# Mutational analysis of a minibinder against an IrrE N-terminal-like domain

The target is an IrrE N-terminal-like domain-containing protein from Alphaproteobacteria. The site spans several helices, neighboring loops and the edge of a β-sheet. All structures and outcomes described here are model predictions, not experimental results.

Target sequence: MRETMMVAALARMPTSPRFPGETADSALEVIRRHQSAAPVDVGALARDLGINVYQDDLGRHVSGVLRRDEEIGGDSGYAIIVNSAHPPARKRFTVAHEIAHFVLHRGKAASGIEDDEFYRCLSNELEREANRYAAEILMPWPLVNRLQDDGKTELGTLSKALGVSKQALAIRLGLPYDQDWS

Starting binder: MLTPKEKLEDEFNKLGFLLDQMLLNGIDKDDPEFKELDKKYEKVYEEFLKEYPNGDYPDFLEER

Structure prediction before any mutation:
Amino acid sequence: MRETMMVAALARMPTSPRFPGETADSALEVIRRHQSAAPVDVGALARDLGINVYQDDLGRHVSGVLRRDEEIGGDSGYAIIVNSAHPPARKRFTVAHEIAHFVLHRGKAASGIEDDEFYRCLSNELEREANRYAAEILMPWPLVNRLQDDGKTELGTLSKALGVSKQALAIRLGLPYDQDWS
Amino acid sequence: MLTPKEKLEDEFNKLGFLLDQMLLNGIDKDDPEFKELDKKYEKVYEEFLKEYPNGDYPDFLEER
């Protein structure tokens, strides 16, 4: 039952958009419009997708959540709540990560299903997918290449320009990501 | 050289990332290595919140 409900929610796609970003194709168009300059403005991107973004103290183990909520949601009916305690680069990645869930995995947020061991296994693969998509949002190759051409060739300066952590950028570039960068 | 804030942010980001990777690779929160790393993370989390109690606030956030 739980696995079937999760799969069914992921498979459901509207045939025509009712708001910007309602479908994956229209969401990609909105995303690309926001990727012309670094850092990518994830707040403006979320708003253009019909998502309201809030912050709250979620404790050290929760970075953020995508929630369907007609009272606080945007035009899409969805809101992102990001952990207010996190550093800026992590907040930005979290917003991009939750946008990925919005675009790819919307049914998961609509049910408000609490994690258990069964859904945790399914959630891990969806989380990996969301991380990859978030990296595509924040670090598109044309933007990364342009910044490097403009002289931002060190991990520290490039990650700062993109507004991402050194770890996120290192993964994007295929570099070791558990090293001490100084 | 990195500023004290930047060093703390780097450590926060590194520890959070490592813990996230452990979970994604199927390591349980009860695992001794996870718990050990989480103890370090808790200290950094609390120190960052103490030093920067409102965080560095991006402009994209709305009040509920």
């Amino acid at each position: 039952m739980r696995e079937t409900m999760m799969v069914a929610a992921l498979a459901r796609m509207p045939t025509s958009p009712r708001f910007p970003g309602e479908t994956a194709d229209s969401a990609l168009e909105v995303i690309r419009r926001h990727q012309s300059a670094a850092p990518v403005d994830v707040g403006a991107l979320a708003r253009d997708l019909g998502i309201n973004v809030y912050q709250d103290d979620l404790g050290r183990h929760v970075s953020g959540v995508l929630r369907r909520d007609e009272e606080i949601g945007g035009d899409s009916g969805y809101a992102i709540i990001v952990n207010s305690a996190h550093p800026p680069a992590r907040k930005r990645f979290t917003v991009a990560h939750e946008i990925a869930h919005f675009v790819l995995h919307r049914g998961k947020a609509a049910s408000g299903i609490e994690d258990d061991e069964f859904y945790r296994c399914l959630s891990n693969e969806l989380e990996r997918e969301a991380n990859r998509y978030a990296a595509e949002i924040l670090m598109p190759w044309p933007l990364v290449n342009r910044l490097q051409d403009d002289g931002k060739t060190e991990l520290g300066t490039l990650s700062k320009a993109l507004g991402v952590s050194k770890q996120a950028l290192a993964i994007r570039l295929g570099l070791p990501y558990d090293q001490d960068w100084s | 050289m990195l500023t004290p804030k930047e060093k703390l942010e780097d450590e926060f980001n590194k520890l959070g990332f490592l813990l996230d990777q452990m979970l994604l690779n199927g390591i349980d929160k009860d695992d001794p290595e996870f718990k050990e790393l989480d103890k370090k993370y808790e200290k950094v989390y609390e120190e960052f919140l103490k030093e920067y109690p409102n965080g560095d606030y991006p402009d994209f956030l709305e009040e509920r």

The binder has 64 residues, forming two helices and a C-terminal tail. Helix 1 runs past target P87, R90 and K166, helix 2 lies against target R60 and A85, and the tail reaches target Y54 and Q55. Each design is made from the running best and compared with it.

## 1. L18W

Our model suggests that L18W strongly hinders recognition of the target. In helix 1, L18 only grazes target D178, whereas the tryptophan rests on target Y177. Binder L24 trades target N124 for E127, and binder E9 and F12 lose their packing on target P87 and R90, respectively. The bulky ring probably disturbs the seating of the helix.

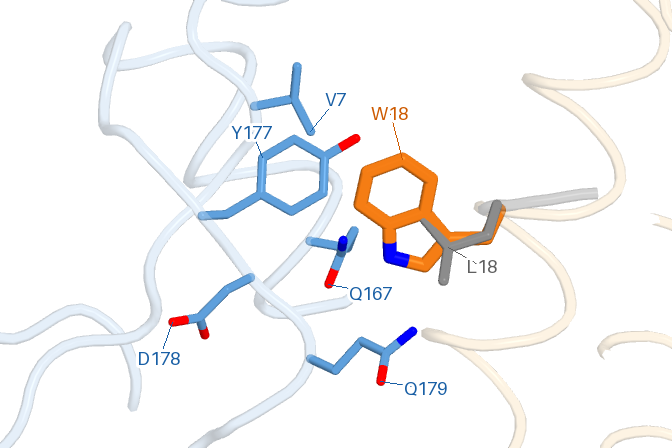
L18W near target Y177 and D178, with the old side chain gray, the new one orange and target residues blue. These views use one predicted model apiece and draw its polar contacts as dashes; the description keeps to bonds found in a majority of the models.

## 2. Y57D

The mutation is Y57D, and the predicted hold on the target is much tighter. In the tail, the tyrosine lies against target Q55, while the aspartate lies against target P88. Binder D56 gives up P88, and binder F60 leaves target V53. These contacts do not explain the gain, although a small acidic residue may suit a surface bearing target K91 and R92. This design becomes the running best.

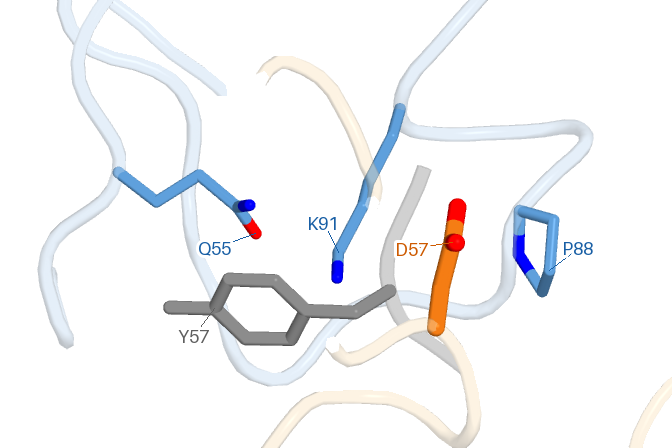
Y57D with target Q55, P88 and K91.

## 3. G16L

G16L is evaluated for its effect on binding, and the prediction is strongly unfavorable. The helix 1 glycine hardly reaches target R90. Leucine packs against that arginine, but binder F12 loses it, and binder Y45 loses its packing and hydrogen bond with target G59. The glycine appears to leave room that R90 needs.

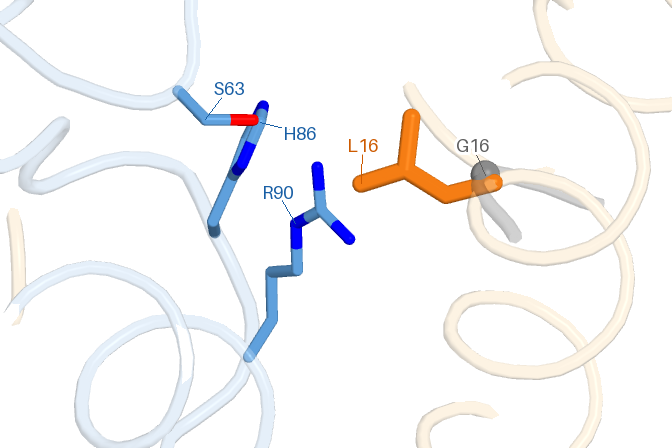
G16L with target H86 and R90.

## 4. Y45L

The Y45L variant is set against the running best, and its predicted binding is far inferior. Y45, in helix 2, lies across target G59, R60 and A85 and hydrogen-bonds to the G59 backbone and to target N83. With leucine, the binder cannot be placed reliably. A shorter, nonpolar side chain presumably cannot replace both the flat ring and its hydroxyl.

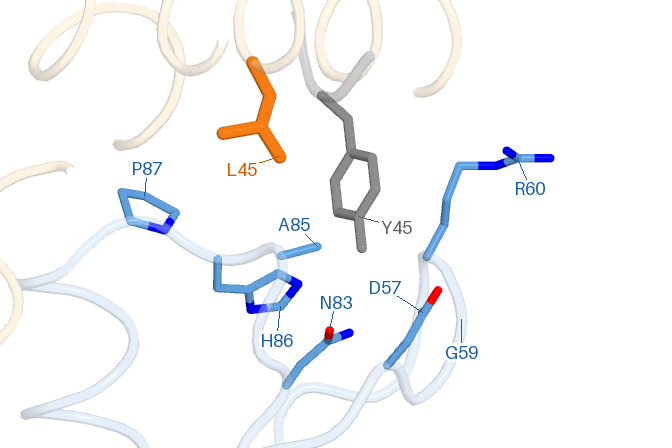
Y45L with target G59, R60, N83 and A85.

## 5. D10E, Y45K and G55T

According to the prediction, D10E, Y45K and G55T together make the binder much worse at holding the target. In the running best, D10 forms a salt bridge with target K166, Y45 covers the patch around target G59, and G55 makes a backbone hydrogen bond with target S84. The variant has no dependable pose. Losing the tyrosine could suffice, as design 4 suggests, but the effects cannot be separated.

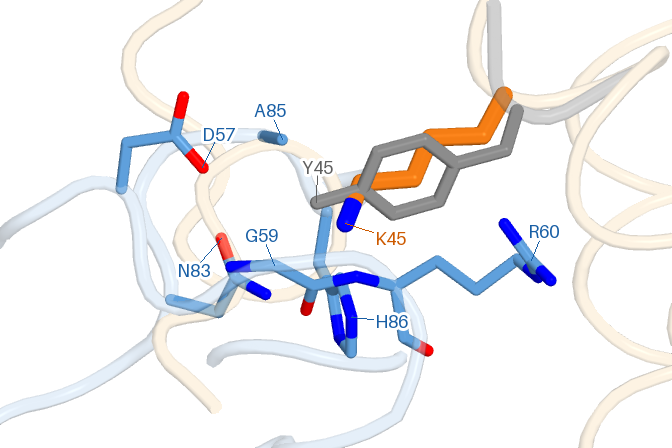
Y45K near target G59, R60 and A85, with the variant laid onto the earlier design's pose.

## 6. E42W

Our model suggests that E42W greatly impairs recognition of the target. E42, in helix 2, packs against target R60 and forms a salt bridge with it. Tryptophan touches R60 and target A85 but cannot pair with the charge. The pose shifts, pulling binder F12 off target H86 and R90, and binder Y41 off R60. Both lost charge and added bulk may contribute.

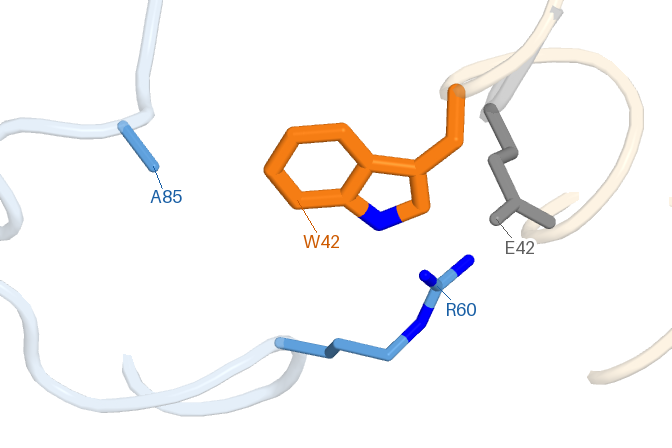
E42W with target R60 and A85, with the old binder laid onto the new pose.

## 7. K14Y, E42K and L61F

With K14Y, E42K and L61F, the predicted hold is much looser. Position 14 exchanges a salt bridge with target D180 for packing on target Q167, D178 and Q179. K42 puts a positive charge against target R60, ending another salt bridge. In the tail, L61 touches only target V53, while F61 also reaches Q55, V82 and K91. Binder Y45 loses its hydrogen bonds, and binder F12 leaves target R90. The lost charge pairs are plausible causes, though neither is isolated.

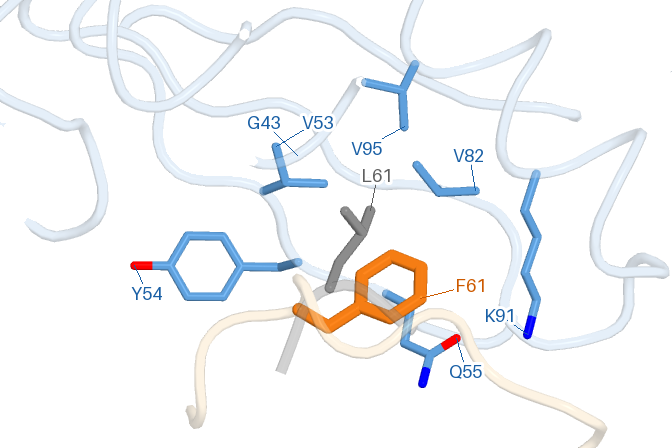
L61F with target V53, Q55, V82 and K91.

## 8. N13L, D28S and D57P

For N13L, D28S and D57P combined, the predicted effect on binding is very unfavorable. N13 rests on target S165, and leucine extends to target P87 and R90, while binder F12 again loses R90. Loop position 28 has no lasting target contact in either form. P57 only brushes target P88 and K91, and binder N54 loses a backbone hydrogen bond to K91. Crowding near R90 or removal of the aspartate gained in design 2 could be responsible.

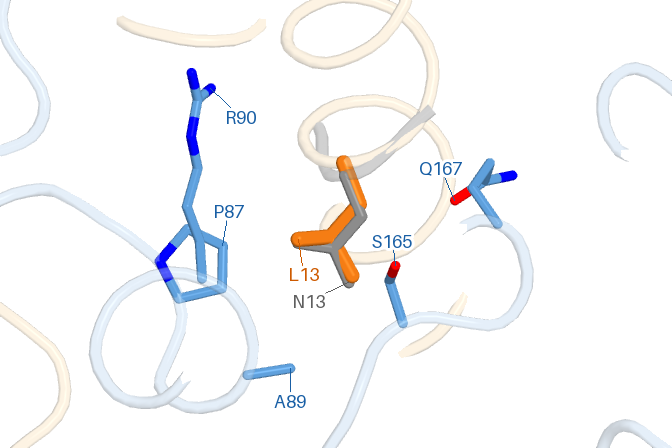
N13L with target P87, R90 and S165.

## 9. F17L, K29T and R64Y

Set against the running best, the variant carrying F17L, K29T and R64Y is predicted to bind far more weakly. Before mutation, F17 sits against target Q167, I171 and Y177, K29 skims target H61, and R64 rests on target Y54. Afterward, the pose is too uncertain to interpret. Shrinking the well-packed F17 is a reasonable suspect, but it is not tested alone.

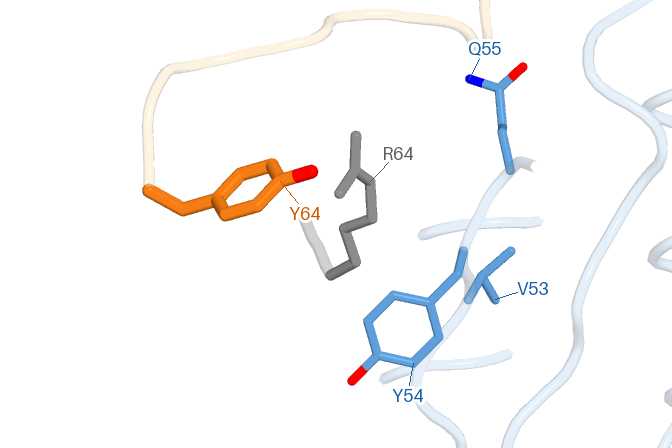
R64Y near target Y54, with the variant laid onto the earlier design's pose.

## 10. F60L

According to the prediction, F60L makes the binder no better or worse at holding the target. F60 packs against target K91, R92 and V95, and leucine retains the first two. The aromatic ring seems dispensable at this tail position, and the running best keeps F60.

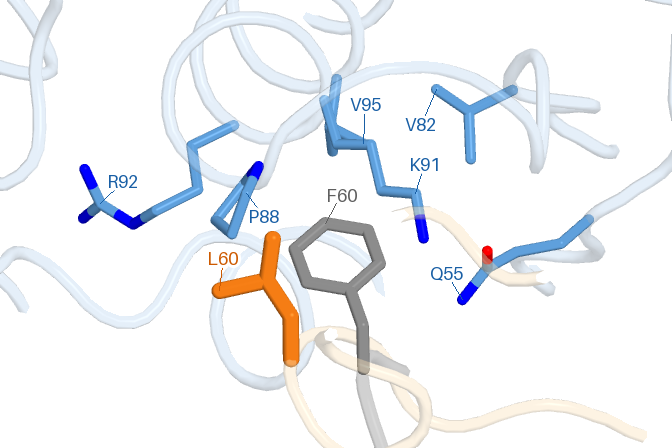
F60L with target K91, R92 and V95.

## 11. K5Q, K14R and Y45F

Our model suggests that K5Q, K14R and Y45F together markedly hinder recognition. Position 5 stays clear of the target, and R14 loses the lysine's salt bridge with target D180. F45 preserves the ring's packing but lacks the hydroxyl that bonds to target G59 and N83.

Elsewhere, binder F12 leaves target R90, binder N54 and G55 lose backbone hydrogen bonds, and binder D59 approaches the like-charged target D41. The result fits a role for the hydroxyl without isolating it.

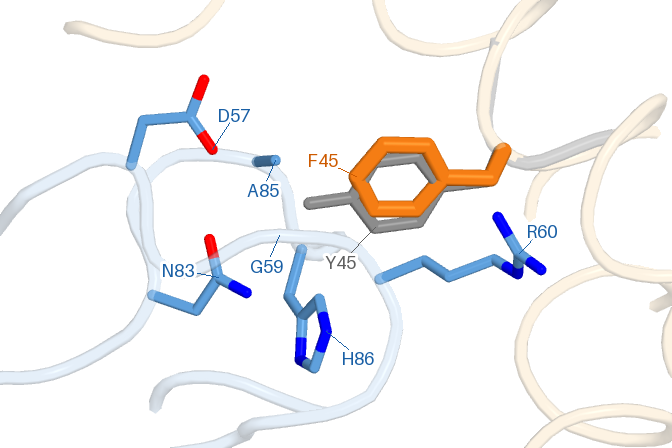
Y45F with target G59, R60, N83 and A85.

## 12. E63F

With E63F, the predicted hold is neither appreciably tighter nor looser. Near the tail's end, E63 has no persistent target contact. Phenylalanine settles against target Y54, D56, I72 and I81 and makes a backbone hydrogen bond with target Q55. Why this added contact brings no benefit is unclear, and the mutation is not retained.

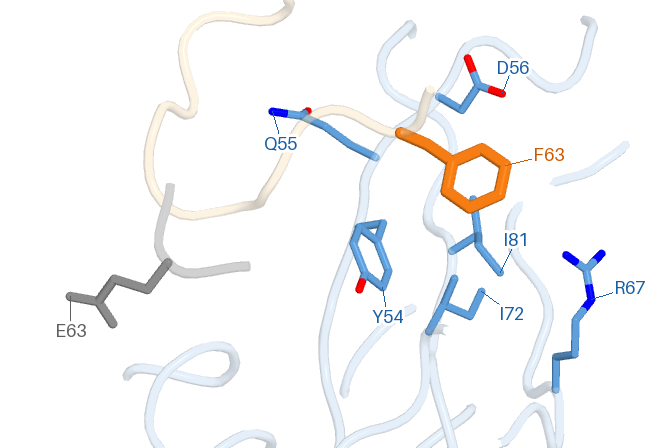
E63F with target Y54, D56, I72 and I81, with the old binder laid onto the new pose.

## 13. L61F, E63K and R64L

L61F, E63K and R64L are evaluated together, and the predicted effect on binding is favorable. Where L61 touches only target V53, F61 fills a largely hydrophobic pocket lined by target V42, V53, Q55, V82, K91 and V95, taking over the last two from binder F60. K63 makes only glancing contact with target Q55. R64 rests on target Y54 alone, whereas L64 also reaches target D56, I72 and I81.

Binder E62 and L64 form backbone hydrogen bonds with the target Q55 backbone, suggesting that the tail lies along the sheet edge, held by two nonpolar side chains. No single mutation can be credited, since L61F also occurs in design 7 and similar packing near I72 gives no gain in design 12. All three are carried into the new running best.

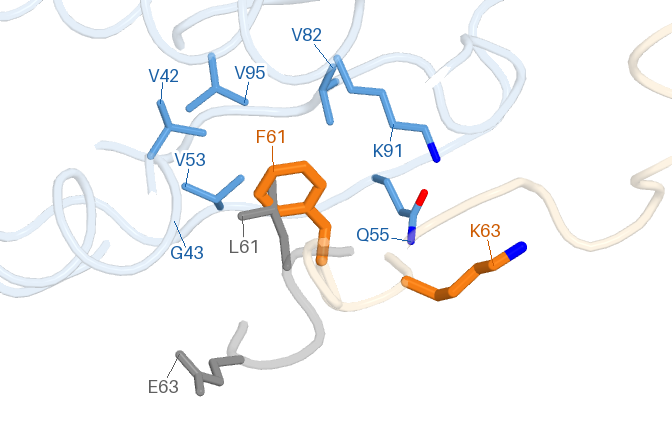
L61F and E63K with target V42, V53, Q55, V82, K91 and V95.

## 14. E62K

The E62K variant is set against the running best, and its predicted binding is essentially indistinguishable. Both side chains lie on target Y54, and the backbone hydrogen bond with target Q55 persists. Binder F61 loses target K91, while binder L18 gains target D178. Tolerance of the reversed charge suggests that this position works mainly through its backbone. E62 stays.

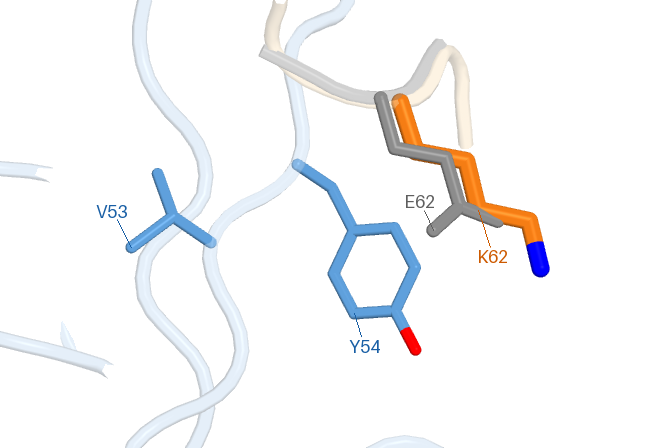
E62K with target V53 and Y54.

## 15. Y41F

According to the prediction, Y41F leaves the binder about equally able to hold the target. Either ring packs from helix 2 against target R60, so this hydroxyl appears unnecessary. Binder Y45 loses its hydrogen bond to target N83, implying that this bond is also expendable. The running best is unchanged.

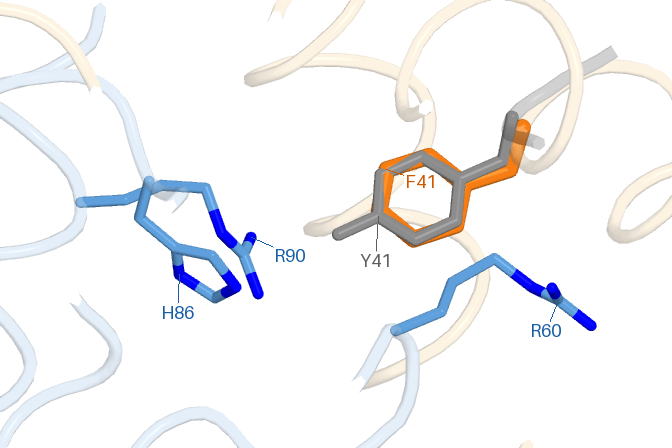
Y41F with target R60, H86 and R90.

## 16. Y41F, F48Y and E62K

Our model suggests that Y41F, F48Y and E62K together have little effect on recognition. Positions 41 and 62 behave as they do singly, with the same losses at target N83 and K91. In helix 2, Y48 rests on target P87 just as F48 does, so the added hydroxyl seems tolerated but unused. None is carried forward.

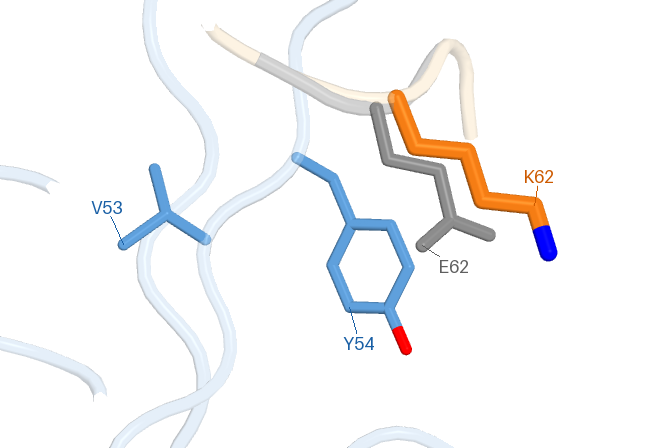
E62K beside target V53 and Y54.

## 17. L2Q, Y41F and E62K

With L2Q, Y41F and E62K, the predicted hold is about the same. At the N-terminus, leucine and glutamine both only skim target K166, which probably explains the tolerance. F41 keeps target R60, K62 keeps target Y54 and Q55, and the same neighboring contacts are lost as in design 16. The running best stands.

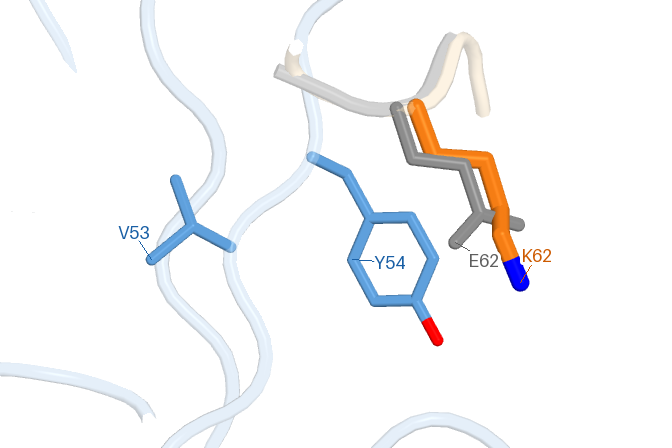
E62K shown with target V53 and Y54.

## Final design

The best overall is design 13, which carries Y57D, L61F, E63K and R64L. It has a confidently modelled interface and is predicted to bind far better than the starting binder. In this complex, binder D57 hydrogen-bonds to target Q55, and binder D59 forms a salt bridge with target R92.

Final binder: MLTPKEKLEDEFNKLGFLLDQMLLNGIDKDDPEFKELDKKYEKVYEEFLKEYPNGDDPDFFEKL

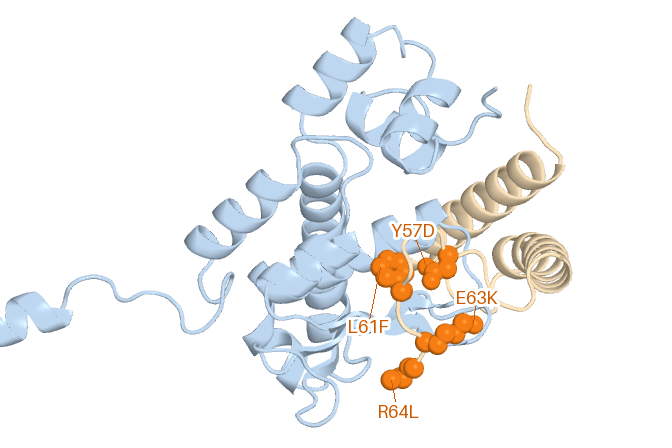
The final complex, with the target pale blue, the binder pale orange and side chains that differ from the start as orange spheres.

## What the target wants from a binder

On the binder's helices, the predictions favor keeping tyrosine at 45, against target G59, R60 and A85, and glycine at 16, beside target R90. The best design also has aromatic rings at 12, 17, 41 and 48, with either phenylalanine or tyrosine tolerated at the last two. Acidic residues at 6, 10 and 20 pair with target K160, K166 and R90, and those at 38 and 42 pair with target R60. Of these acids, only E42 is tested alone.

In the tail, the predictions favor aspartate over tyrosine at 57. They also favor, as a set with K63, phenylalanine at 61 and leucine at 64, which occupy nonpolar patches on either side of backbone hydrogen bonds to target Q55. Position 62 accepts either charge.

The predictions disfavor bulky residues at 16, 18 and 42 and replacement of Y45. Every weaker design with an interpretable pose loses the packing of binder F12 on target R90, so new contacts that come at its expense are best avoided.